Engineer: The starting design is an antibody Fv against an archaeal muconolactone isomerase domain-containing protein, with each chain numbered sequentially.

The target is: MARFLILWRVDTMKVPESPEEQMTLSTKLMNMVKEDLKRGMLDWGGFVGGHVGYAIAEGTEQEIALALAKYSPYIKFKVNPVLSVSQVDEIMKAMSKA

The starting Fv is: VH: QVQLQQPGADLVRPGVSVKLSCKASGYISEDDNMNWVKQRPGQGLEWIGMINLDDGETRLSQKFKDKATLTVDKSSSTAYMQLSSPTSEDSAVYYCARSSGDNLAFEYWGQGTLVTVSA VL: DIVLTQSPASLTVSLGQRATISCRASKSFSFFGFSTVEWYQQKPGQPPKLLIYRTSTLQSGIPARFSGSGSRTDFTLTINPVEADDVATYYCQQVLAGLYTFGGGTKLEIK

Folding the sequences together gives this model.
Amino acid sequence: MARFLILWRVDTMKVPESPEEQMTLSTKLMNMVKEDLKRGMLDWGGFVGGHVGYAIAEGTEQEIALALAKYSPYIKFKVNPVLSVSQVDEIMKAMSKA
Amino acid sequence: QVQLQQPGADLVRPGVSVKLSCKASGYISEDDNMNWVKQRPGQGLEWIGMINLDDGETRLSQKFKDKATLTVDKSSSTAYMQLSSPTSEDSAVYYCARSSGDNLAFEYWGQGTLVTVSA
Amino acid sequence: DIVLTQSPASLTVSLGQRATISCRASKSFSFFGFSTVEWYQQKPGQPPKLLIYRTSTLQSGIPARFSGSGSRTDFTLTINPVEADDVATYYCQQVLAGLYTFGGGTKLEIK
């Protein structure tokens, strides 16, 4: 179980060219994001002014990869494992005992 | 540092296809696209299309889909644009410009190739 | 298709004054509710240069006297104060699903 900072972006090469189809797709994807938030995703946000944003989630690498796969091919992700404050504190304690 | 090299000029006879090149240097990621932009003398900028530098996937503006063909040679980091059946309307400066999936803006531009379609 | 209408087509200001350039998109486009523009400066004989991306983010190396704002269909480039080096043509740009469109340009002159 780990915490991840997930950076998402719209792959503009993969989304429909029609504004109507884009609105339909955008609505579907946002509903999936809302469902993920209900099911345990910790946070989701868009960077102001862009086609990019972030999410925060916890799980195994496999659980995260599966959860993100449903957004393919429209959304690309960069997935970064992160440390909590308590994990950093544990590391600092271990280093001082060395 | 990213640099885009284009030939300065190309003199073209009407109806004879021309292939313009844009050689990229510096780091290239799988998400980078090369864009092509037309500017007639004294006129504004027109976007022609783009090609992904890694997999060669393209998007073209509707106006240019029957005029321009975009290709890439990944081994030499060179993008190409072929103009079919040139007319005097195709006389312009053609720029290449690089964008990425994270930043959709055209951060890097070539110096442009002046294409002149003579009689 | 999106049409970007820039106004004014030509603008004359005094050194040290504020210049304001408008860009209006013909359609309200938003993937996930986001709509942004890029701004470019072009001097004669040179390629365009990126000034601002994502509506308001200043490109590295561009002076802070350039700023951008706006949302939906209405976007603004502001130059304050205008300097002699700012004599150029300015273009807005928008992308919809990998299809880019430029505005018609605004020529800035100093009186």
């Amino acid at each position: 179980m780990a915490r991840f900072l997930i950076l998402w972006r719209v792959d503009t090469m993969k989304v429909p060219e029609s504004p109507e189809e884009q609105m339909t797709l955008s609505t579907k994807l946002m509903n999936m994001v809302k469902e993920d938030l209900k099911r345990g995703m910790l946070d989701w946000g868009g960077f102001v002014g862009g086609h990019v944003g972030y999410a925060i989630a916890e799980g195994t690498e496999q659980e995260i990869a599966l959860a993100l796969a449903k957004y393919s091919p429209y959304i690309k992700f960069k997935v970064n494992p992160v440390l909590s404050v308590s994990q950093v504190d544990e590391i600092m304690k271990a280093m001082s005992k060395a | 540092q990213v640099q885009l090299q284009q030939p300065g000029a190309d003199l073209v006879r009407p109806g004879v296809s021309v292939k313009l090149s844009c050689k990229a240097s510096g780091y290239i990621s799988e998400d980078d696209n090369m864009n092509w932009v037309k500017q007639r003398p004294g006129q504004g900028l027109e976007w022609i299309g783009m090609i992904n530098l890694d997999d060669g996937e393209t998007r073209l503006s509707q106006k240019f889909k029957d005029k321009a063909t975009l290709t890439v040679d990944k081994s030499s980091s060179t993008a190409y644009m072929q103009l079919s059946s040139p007319t005097s309307e195709d006389s312009a400066v053609y720029y290449c410009a690089r964008s990425s999936g994270d930043n959709l803006a055209f951060e890097y531009w070539g110096q442009g190739t002046l294409v002149t379609v003579s009689a | 298709d999106i049409v970007l209408t820039q106004s004014p087509a030509s603008l004359t200001v005094s050194l040290g004054q504020r210049a304001t350039i408008s860009c209006r998109a013909s359609k309200s486009f938003s993937f996930f509710g986001f709509s942004t523009v890029e701004w470019y400066q072009q001097k004669p004989g040179q390629p365009p240069k990126l000034l601002i991306y994502r509506t308001s983010t200043l490109q590295s190396g561009i002076p802070a006297r350039f700023s951008g704002s706006g949302s939906r269909t209405d976007f603004t480039l502001t130059i304050n104060p205008v300097e002699a080096d700012d004599v150029a043509t300015y273009y807005c740009q928008q992308v919809l699903a990998g299809l880019y469109t430029f505005g018609g340009g605004t020529k800035l002159e100093i009186k």

How does it sit?

Analyst: The heavy chain supplies the salt bridges, reaching target R9, K76 and K78 on the strands and K14 and E17 in a loop. Light-chain CDR-L1 lays phenylalanines against the target's Q22–M30 helix, nearby strands and the loop around G50. Every structure and outcome here is computed, so the verdicts reflect predicted interfaces and not measured affinities.

Engineer: What does light-chain F34W do? That CDR-L1 phenylalanine rests on target G50.

Analyst: The calculation disfavors it, and the start remains the incumbent, meaning the best design so far. No reliable pose emerges, so the contacts offer no explanation.

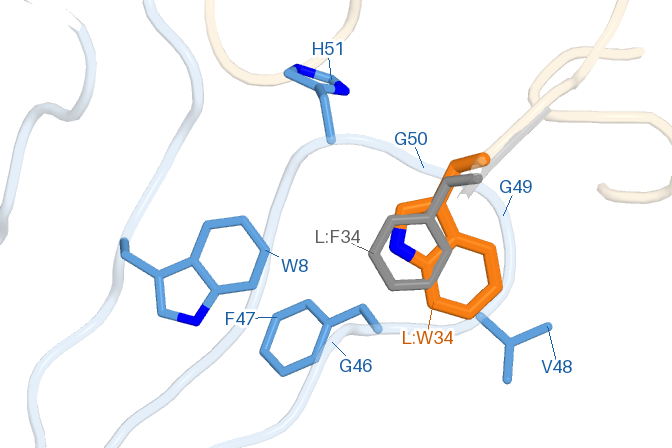
Light-chain F34W near target W8 and G46–H51, with the old side chain gray, the new one orange and target residues blue. Each close-up shows one of several predicted models, with close polar atoms joined by dashes; some don't hold up in repeat predictions, and the text doesn't count them.

Engineer: And light-chain F34Y/L96P? F34 touches target G50, while L96 in CDR-L3 lies against Q22.

Analyst: This is a better predicted binder and becomes the incumbent. Y34 keeps the G50 contact. P96 only grazes Q22, but the backbone of neighboring light-chain A97 gains a hydrogen bond to it. Proline may steady that loop, though neither substitution can be credited alone.

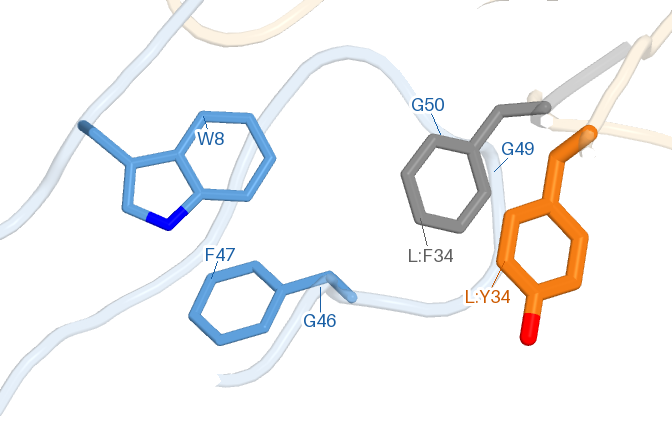
Light-chain F34Y beside target W8, F47, G49 and G50.

Engineer: What about heavy-chain R59Y? This CDR-H2 arginine hydrogen-bonds to the backbone of target T12, M13 and V15, packs against M13 and E17, and forms a salt bridge with E17.

Analyst: It is strongly disfavored by the calculation, with no dependable pose. Tyrosine has neither arginine's charge nor its several hydrogen-bond donors, so it probably cannot hold this loop.

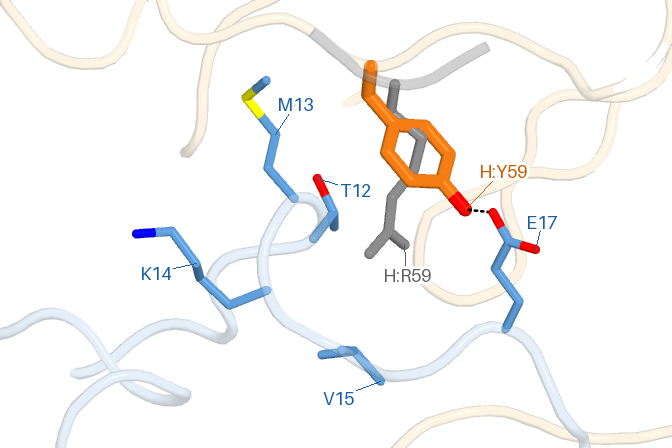
Heavy-chain R59Y with target T12–V15 and E17.

Engineer: Light-chain R54, in CDR-L2, touches target G49. How does R54F fare?

Analyst: The calculation favors it, so it is carried forward. F54 covers both V48 and G49. Elsewhere in the light chain, F32 gains contact with target S26 and T36 loses G49. A flat, uncharged ring plausibly suits this valine and glycine surface better than arginine does.

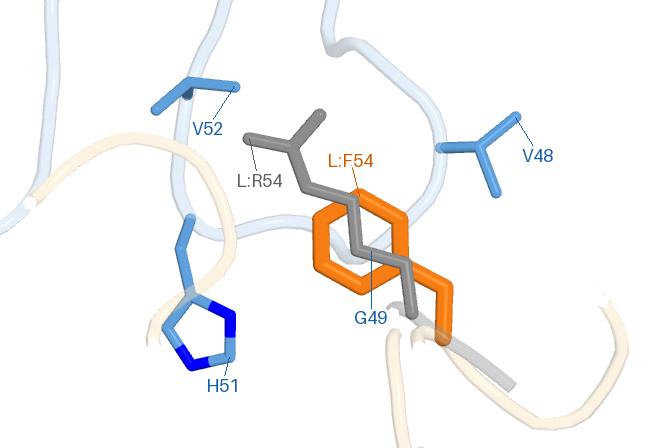
Light-chain R54F near target V48, G49, H51 and V52.

Engineer: Take heavy-chain T58S with light-chain L99M/Y100T. T58 in CDR-H2 grazes target M13. In CDR-L3, L99 packs against E17, and Y100 has no lasting contact.

Analyst: Together they make a better predicted binder, and all three are kept. Their own contacts stay the same, but light-chain Y34 now packs against target V48 and shares a backbone hydrogen bond with it. The benefit may be indirect, and its source is unresolved.

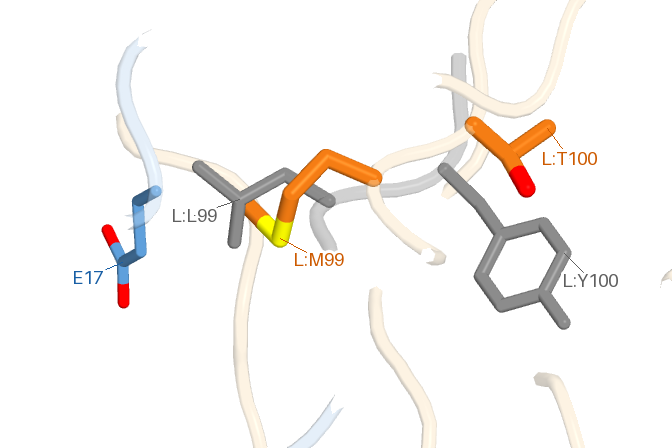
Light-chain L99M/Y100T with target E17.

Engineer: Heavy-chain E57, in CDR-H2, touches target M13 and pairs with K14. What happens with E57F?

Analyst: The result is a much poorer predicted binder. The ring still touches M13, but the salt bridge is gone. Heavy-chain M50 loses target T12, and light-chain F32 and Y34 lose backbone bonds to G50 and V48. The charge pair likely helps position the whole Fv.

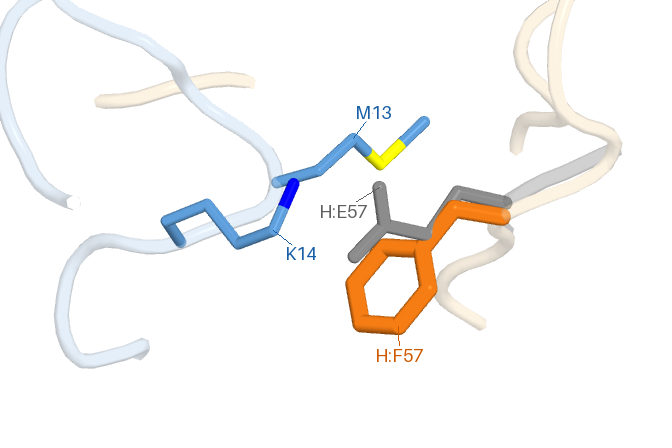
Heavy-chain E57F beside target M13 and K14.

Engineer: And light-chain F29Y? That CDR-L1 ring lies on P19, Q22 and M23 of the target helix.

Analyst: It is favored by the calculation and joins the incumbent. Tyrosine keeps all three contacts and adds a hydrogen bond to Q22, a likely source of the gain. Light-chain K27 and P96 also pick up target E20 and P19, although F31 loses V15, L25 and L29.

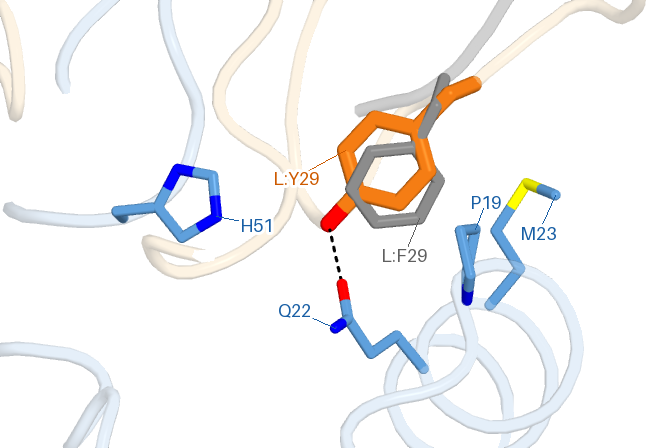
Light-chain F29Y with target P19, Q22, M23 and H51.

Engineer: Next door, light-chain S30 only brushes target M23 and S26. Does S30G matter?

Analyst: Yes, the calculation disfavors it. Glycine makes no stable contact. Light-chain F31 regains V15, L25 and L29 but loses its backbone bond to target S26, while F32 loses G50 and P96 loses P19. Added flexibility may unsettle CDR-L1.

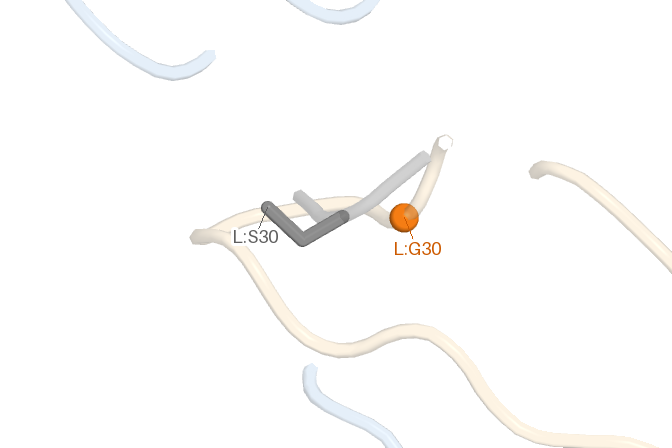
Light-chain S30G, with no target residue close enough to draw.

Engineer: Consider light-chain Y34R/F54R. Y34 packs and backbone-bonds with target V48, and F54 covers F47, V48 and G49.

Analyst: That gives a poorer predicted binder. R34 keeps both V48 interactions, but R54 touches only F47, and light-chain F31 loses its S26 bond. This fits the earlier preference for a ring at 54, though R34 may share the cost.

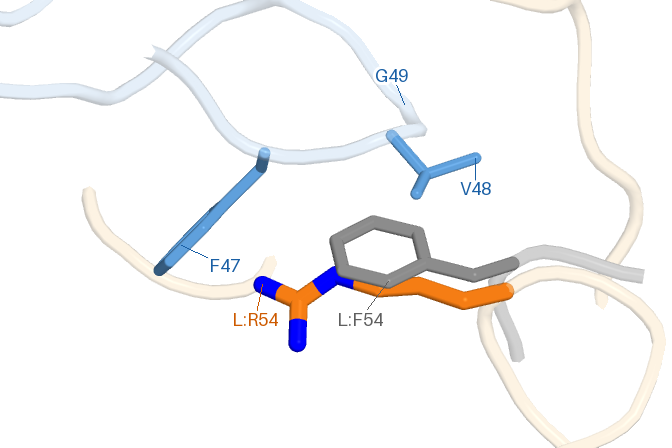
Light-chain F54R beside target F47, V48 and G49.

Engineer: What of heavy-chain L104H? The CDR-H3 leucine packs against target T12 and H51.

Analyst: It is disfavored by the calculation. Histidine keeps H51 but loses T12, and several CDR-L1 contacts rearrange. Leucine's branched, nonpolar side chain probably fits between the two target loops better.

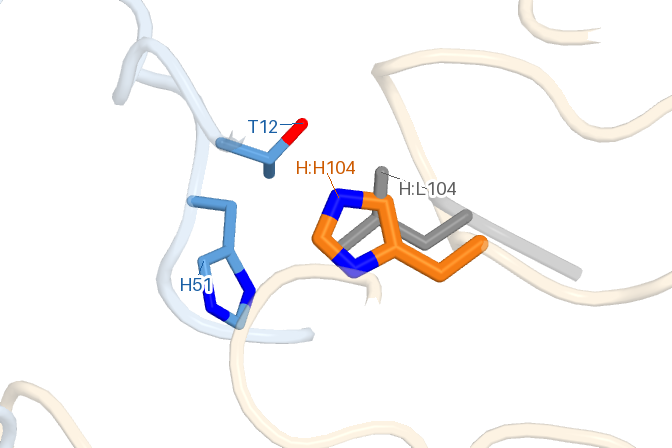
Heavy-chain L104H with target T12 and H51.

Engineer: In CDR-H2, M50 rests on target T12 and M13, and I51 hardly reaches M13. How does heavy-chain M50F/I51L compare?

Analyst: The calculation finds little difference, so the incumbent stands. Both positions keep their contacts, suggesting that other hydrophobic shapes can serve here.

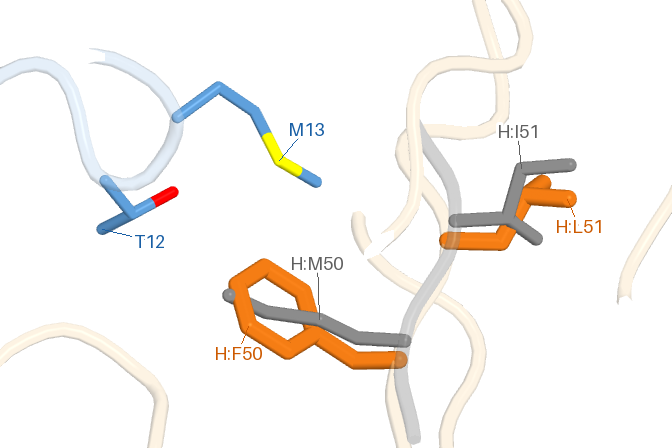
Heavy-chain M50F/I51L near target T12 and M13.

Engineer: Suppose heavy-chain R59, with its three bonds to the target backbone and its E17 salt bridge, is changed by R59H?

Analyst: The calculation strongly disfavors that and yields no trustworthy pose. Histidine is shorter and mostly neutral. Together with the tyrosine result, this suggests the loop needs arginine's reach, charge and donors.

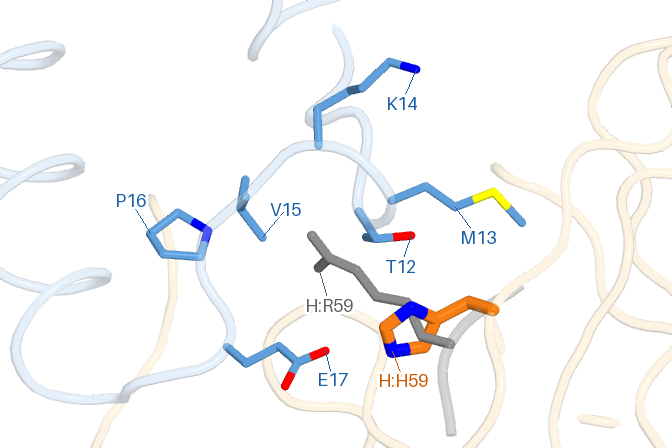
Heavy-chain R59H with the target's T12–E17 loop.

Engineer: Light-chain M99 lies against target E17. What does M99H do?

Analyst: It makes a poorer predicted binder. Histidine has no consistent target contact, although light-chain F31 recovers V15, L25 and L29. Leucine and methionine both reach E17, so a flexible nonpolar chain may lie better along the glutamate's carbons.

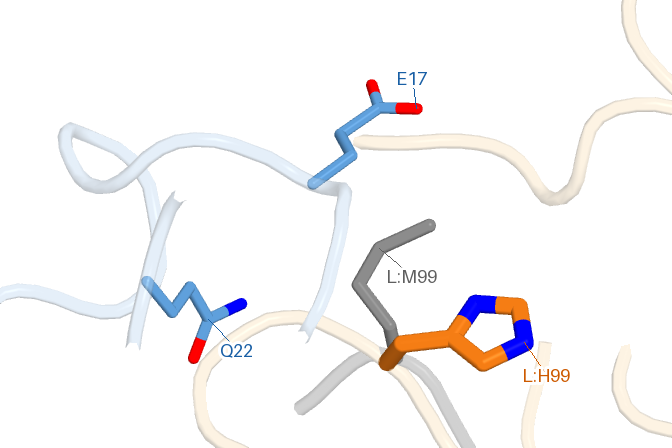
Light-chain M99H near target E17 and Q22.

Engineer: And light-chain F54Y, where the ring covers target F47, V48 and G49?

Analyst: It is neither favored nor disfavored, and F54 stays. Tyrosine touches only G49, while light-chain F31 gains target H51 and loses its S26 bond. An uncharged ring seems to matter more than its exact footprint.

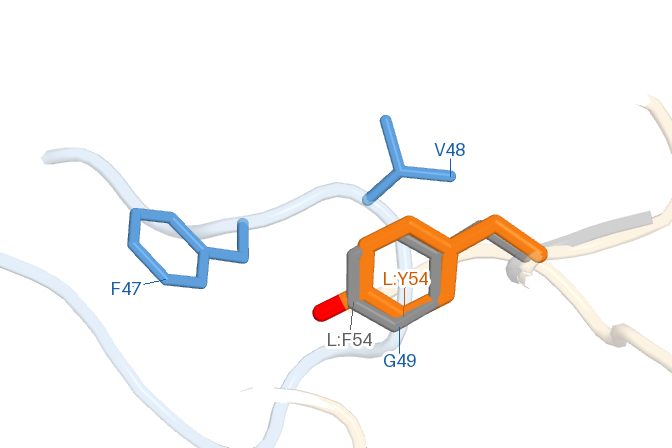
Light-chain F54Y beside target F47, V48 and G49.

Engineer: How about heavy-chain D31E with light-chain F32Q/G33L? D31 in CDR-H1 forms salt bridges with target R9 and K76. F32 nestles among W8, S26, L29, M30, W44 and G50, and G33 skims V48 and G50.

Analyst: The combination is disfavored by the calculation. E31 still touches R9 but pairs only with K76. Q32 retains just G50, and L33 reaches W44 and G50. Heavy-chain R59 also loses its M13 hydrogen bond. Taking the ring out of a hydrophobic pocket is a plausible cost, but no variant isolates it.

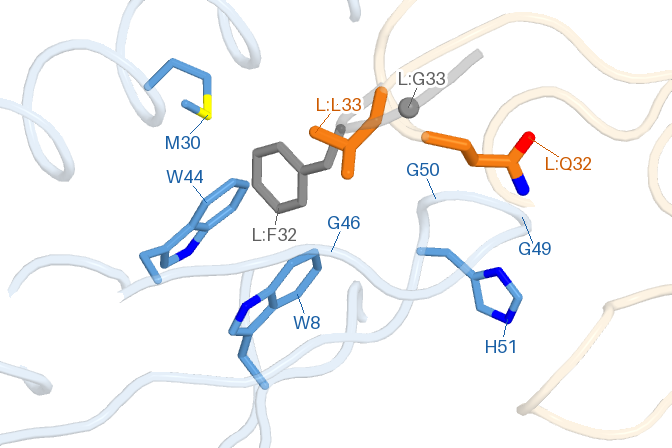
Light-chain F32Q/G33L, with the old binder laid onto the new pose, near target W8, M30, W44 and G50.

Engineer: Light-chain Y34 has its packing and backbone bond with target V48. What does Y34W give?

Analyst: A comparable predicted binder, so Y34 is retained. Tryptophan bonds to the F47 backbone and covers V48 through G50. Heavy-chain G101, D102 and N103 gain backbone bonds to target H51, while light-chain F31 loses its S26 bond. Tryptophan was disfavored here in the starting design, so its effect apparently depends on the surrounding sequence.

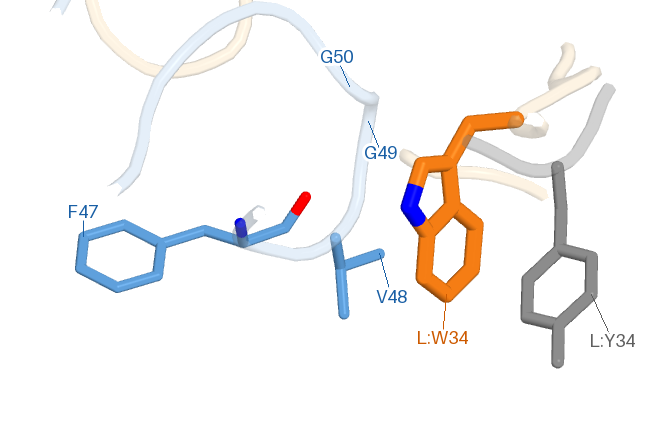
Light-chain Y34W along target F47–G50.

Engineer: Light-chain S28, in CDR-L1, scarcely meets target M23. What about S28N?

Analyst: The prediction is essentially unchanged, and S28 stays. Asparagine is just as peripheral, which probably explains the tolerance. The bond to target S26 shifts from light-chain F31 to F32, and Y34 adds G49 and G50.

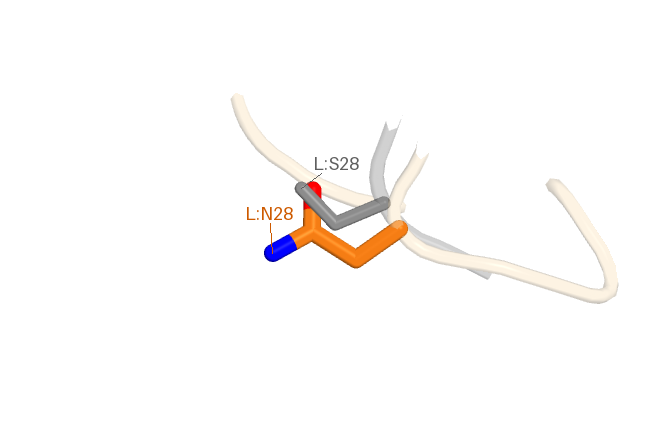
Light-chain S28N, with no target residue near enough to show.

Engineer: And heavy-chain D31Y/L104G with light-chain F31H? D31 pairs with target R9 and K76, and L104 touches T12 and H51. F31 packs against V10, Q22 and S26, with a backbone bond to S26.

Analyst: This variant is a far poorer predicted binder. Y31 touches R9 and hydrogen-bonds to K78, but both salt bridges vanish, and G104 has no persistent contact. Light-chain H31 keeps V10 and bonds to S26 and the G50 backbone, while P96 loses its Q22 bond. The new hydrogen bonds apparently cannot repay the lost charge pairs and packing, though the blame cannot be divided.

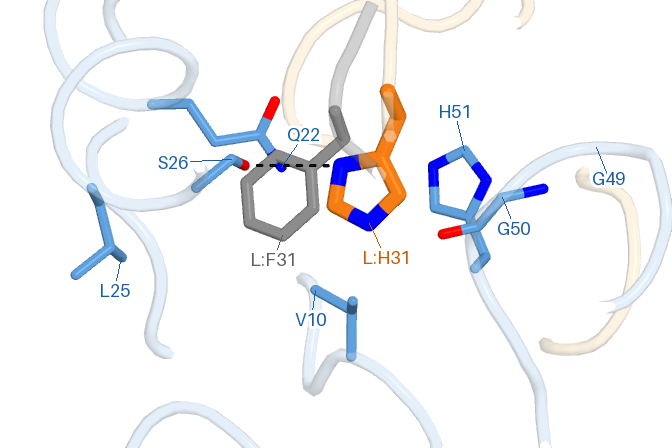
Light-chain F31H with target V10, Q22, S26 and G50.

Engineer: Which design comes out best?

Analyst: The one carrying heavy-chain T58S and light-chain F29Y/F34Y/R54F/L96P/L99M/Y100T. It is a far better predicted binder than the start, although its modelled interface is only moderately confident.

Its sequence is: VH: QVQLQQPGADLVRPGVSVKLSCKASGYISEDDNMNWVKQRPGQGLEWIGMINLDDGESRLSQKFKDKATLTVDKSSSTAYMQLSSPTSEDSAVYYCARSSGDNLAFEYWGQGTLVTVSA VL: DIVLTQSPASLTVSLGQRATISCRASKSYSFFGYSTVEWYQQKPGQPPKLLIYFTSTLQSGIPARFSGSGSRTDFTLTINPVEADDVATYYCQQVPAGMTTFGGGTKLEIK

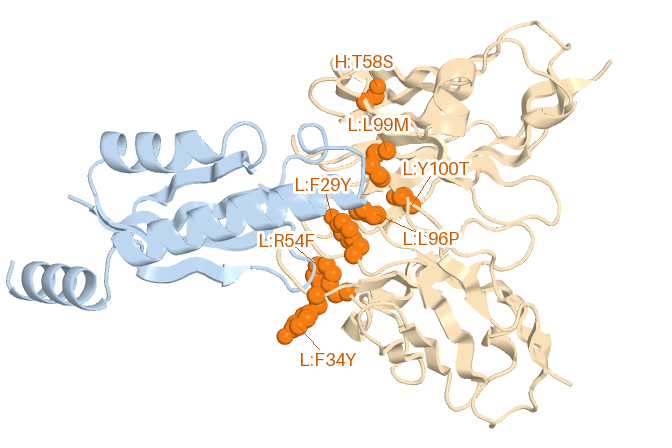
The final complex, with the target pale blue, the binder pale orange and side chains that differ from the start as orange spheres.

Engineer: So what does this target want from a binder?

Analyst: On the heavy chain, the predictions favor arginine at 59 for the target's T12–E17 loop, glutamate at 57 for K14, and leucine at 104 against T12 and H51. Aspartate at 31, facing R9 and K76, also looks useful, though it is only ever changed alongside other positions.

On the light chain, they favor tyrosine at 29 to pack on the helix and bond to Q22, an uncharged ring at 54 against the F47–G49 stretch, and a nonpolar chain at 99 beside E17. The favored design also has tyrosine or tryptophan at 34, proline at 96, and phenylalanines at 31 and 32 against the helix and strands, although the evidence for these is less direct.

The predictions argue against trading the CDR-H2 charges for rings, putting histidine at heavy-chain 104 or light-chain 99, and placing glycine at light-chain 30. New contacts alone do not ensure a better predicted binder, especially when they cost a salt bridge.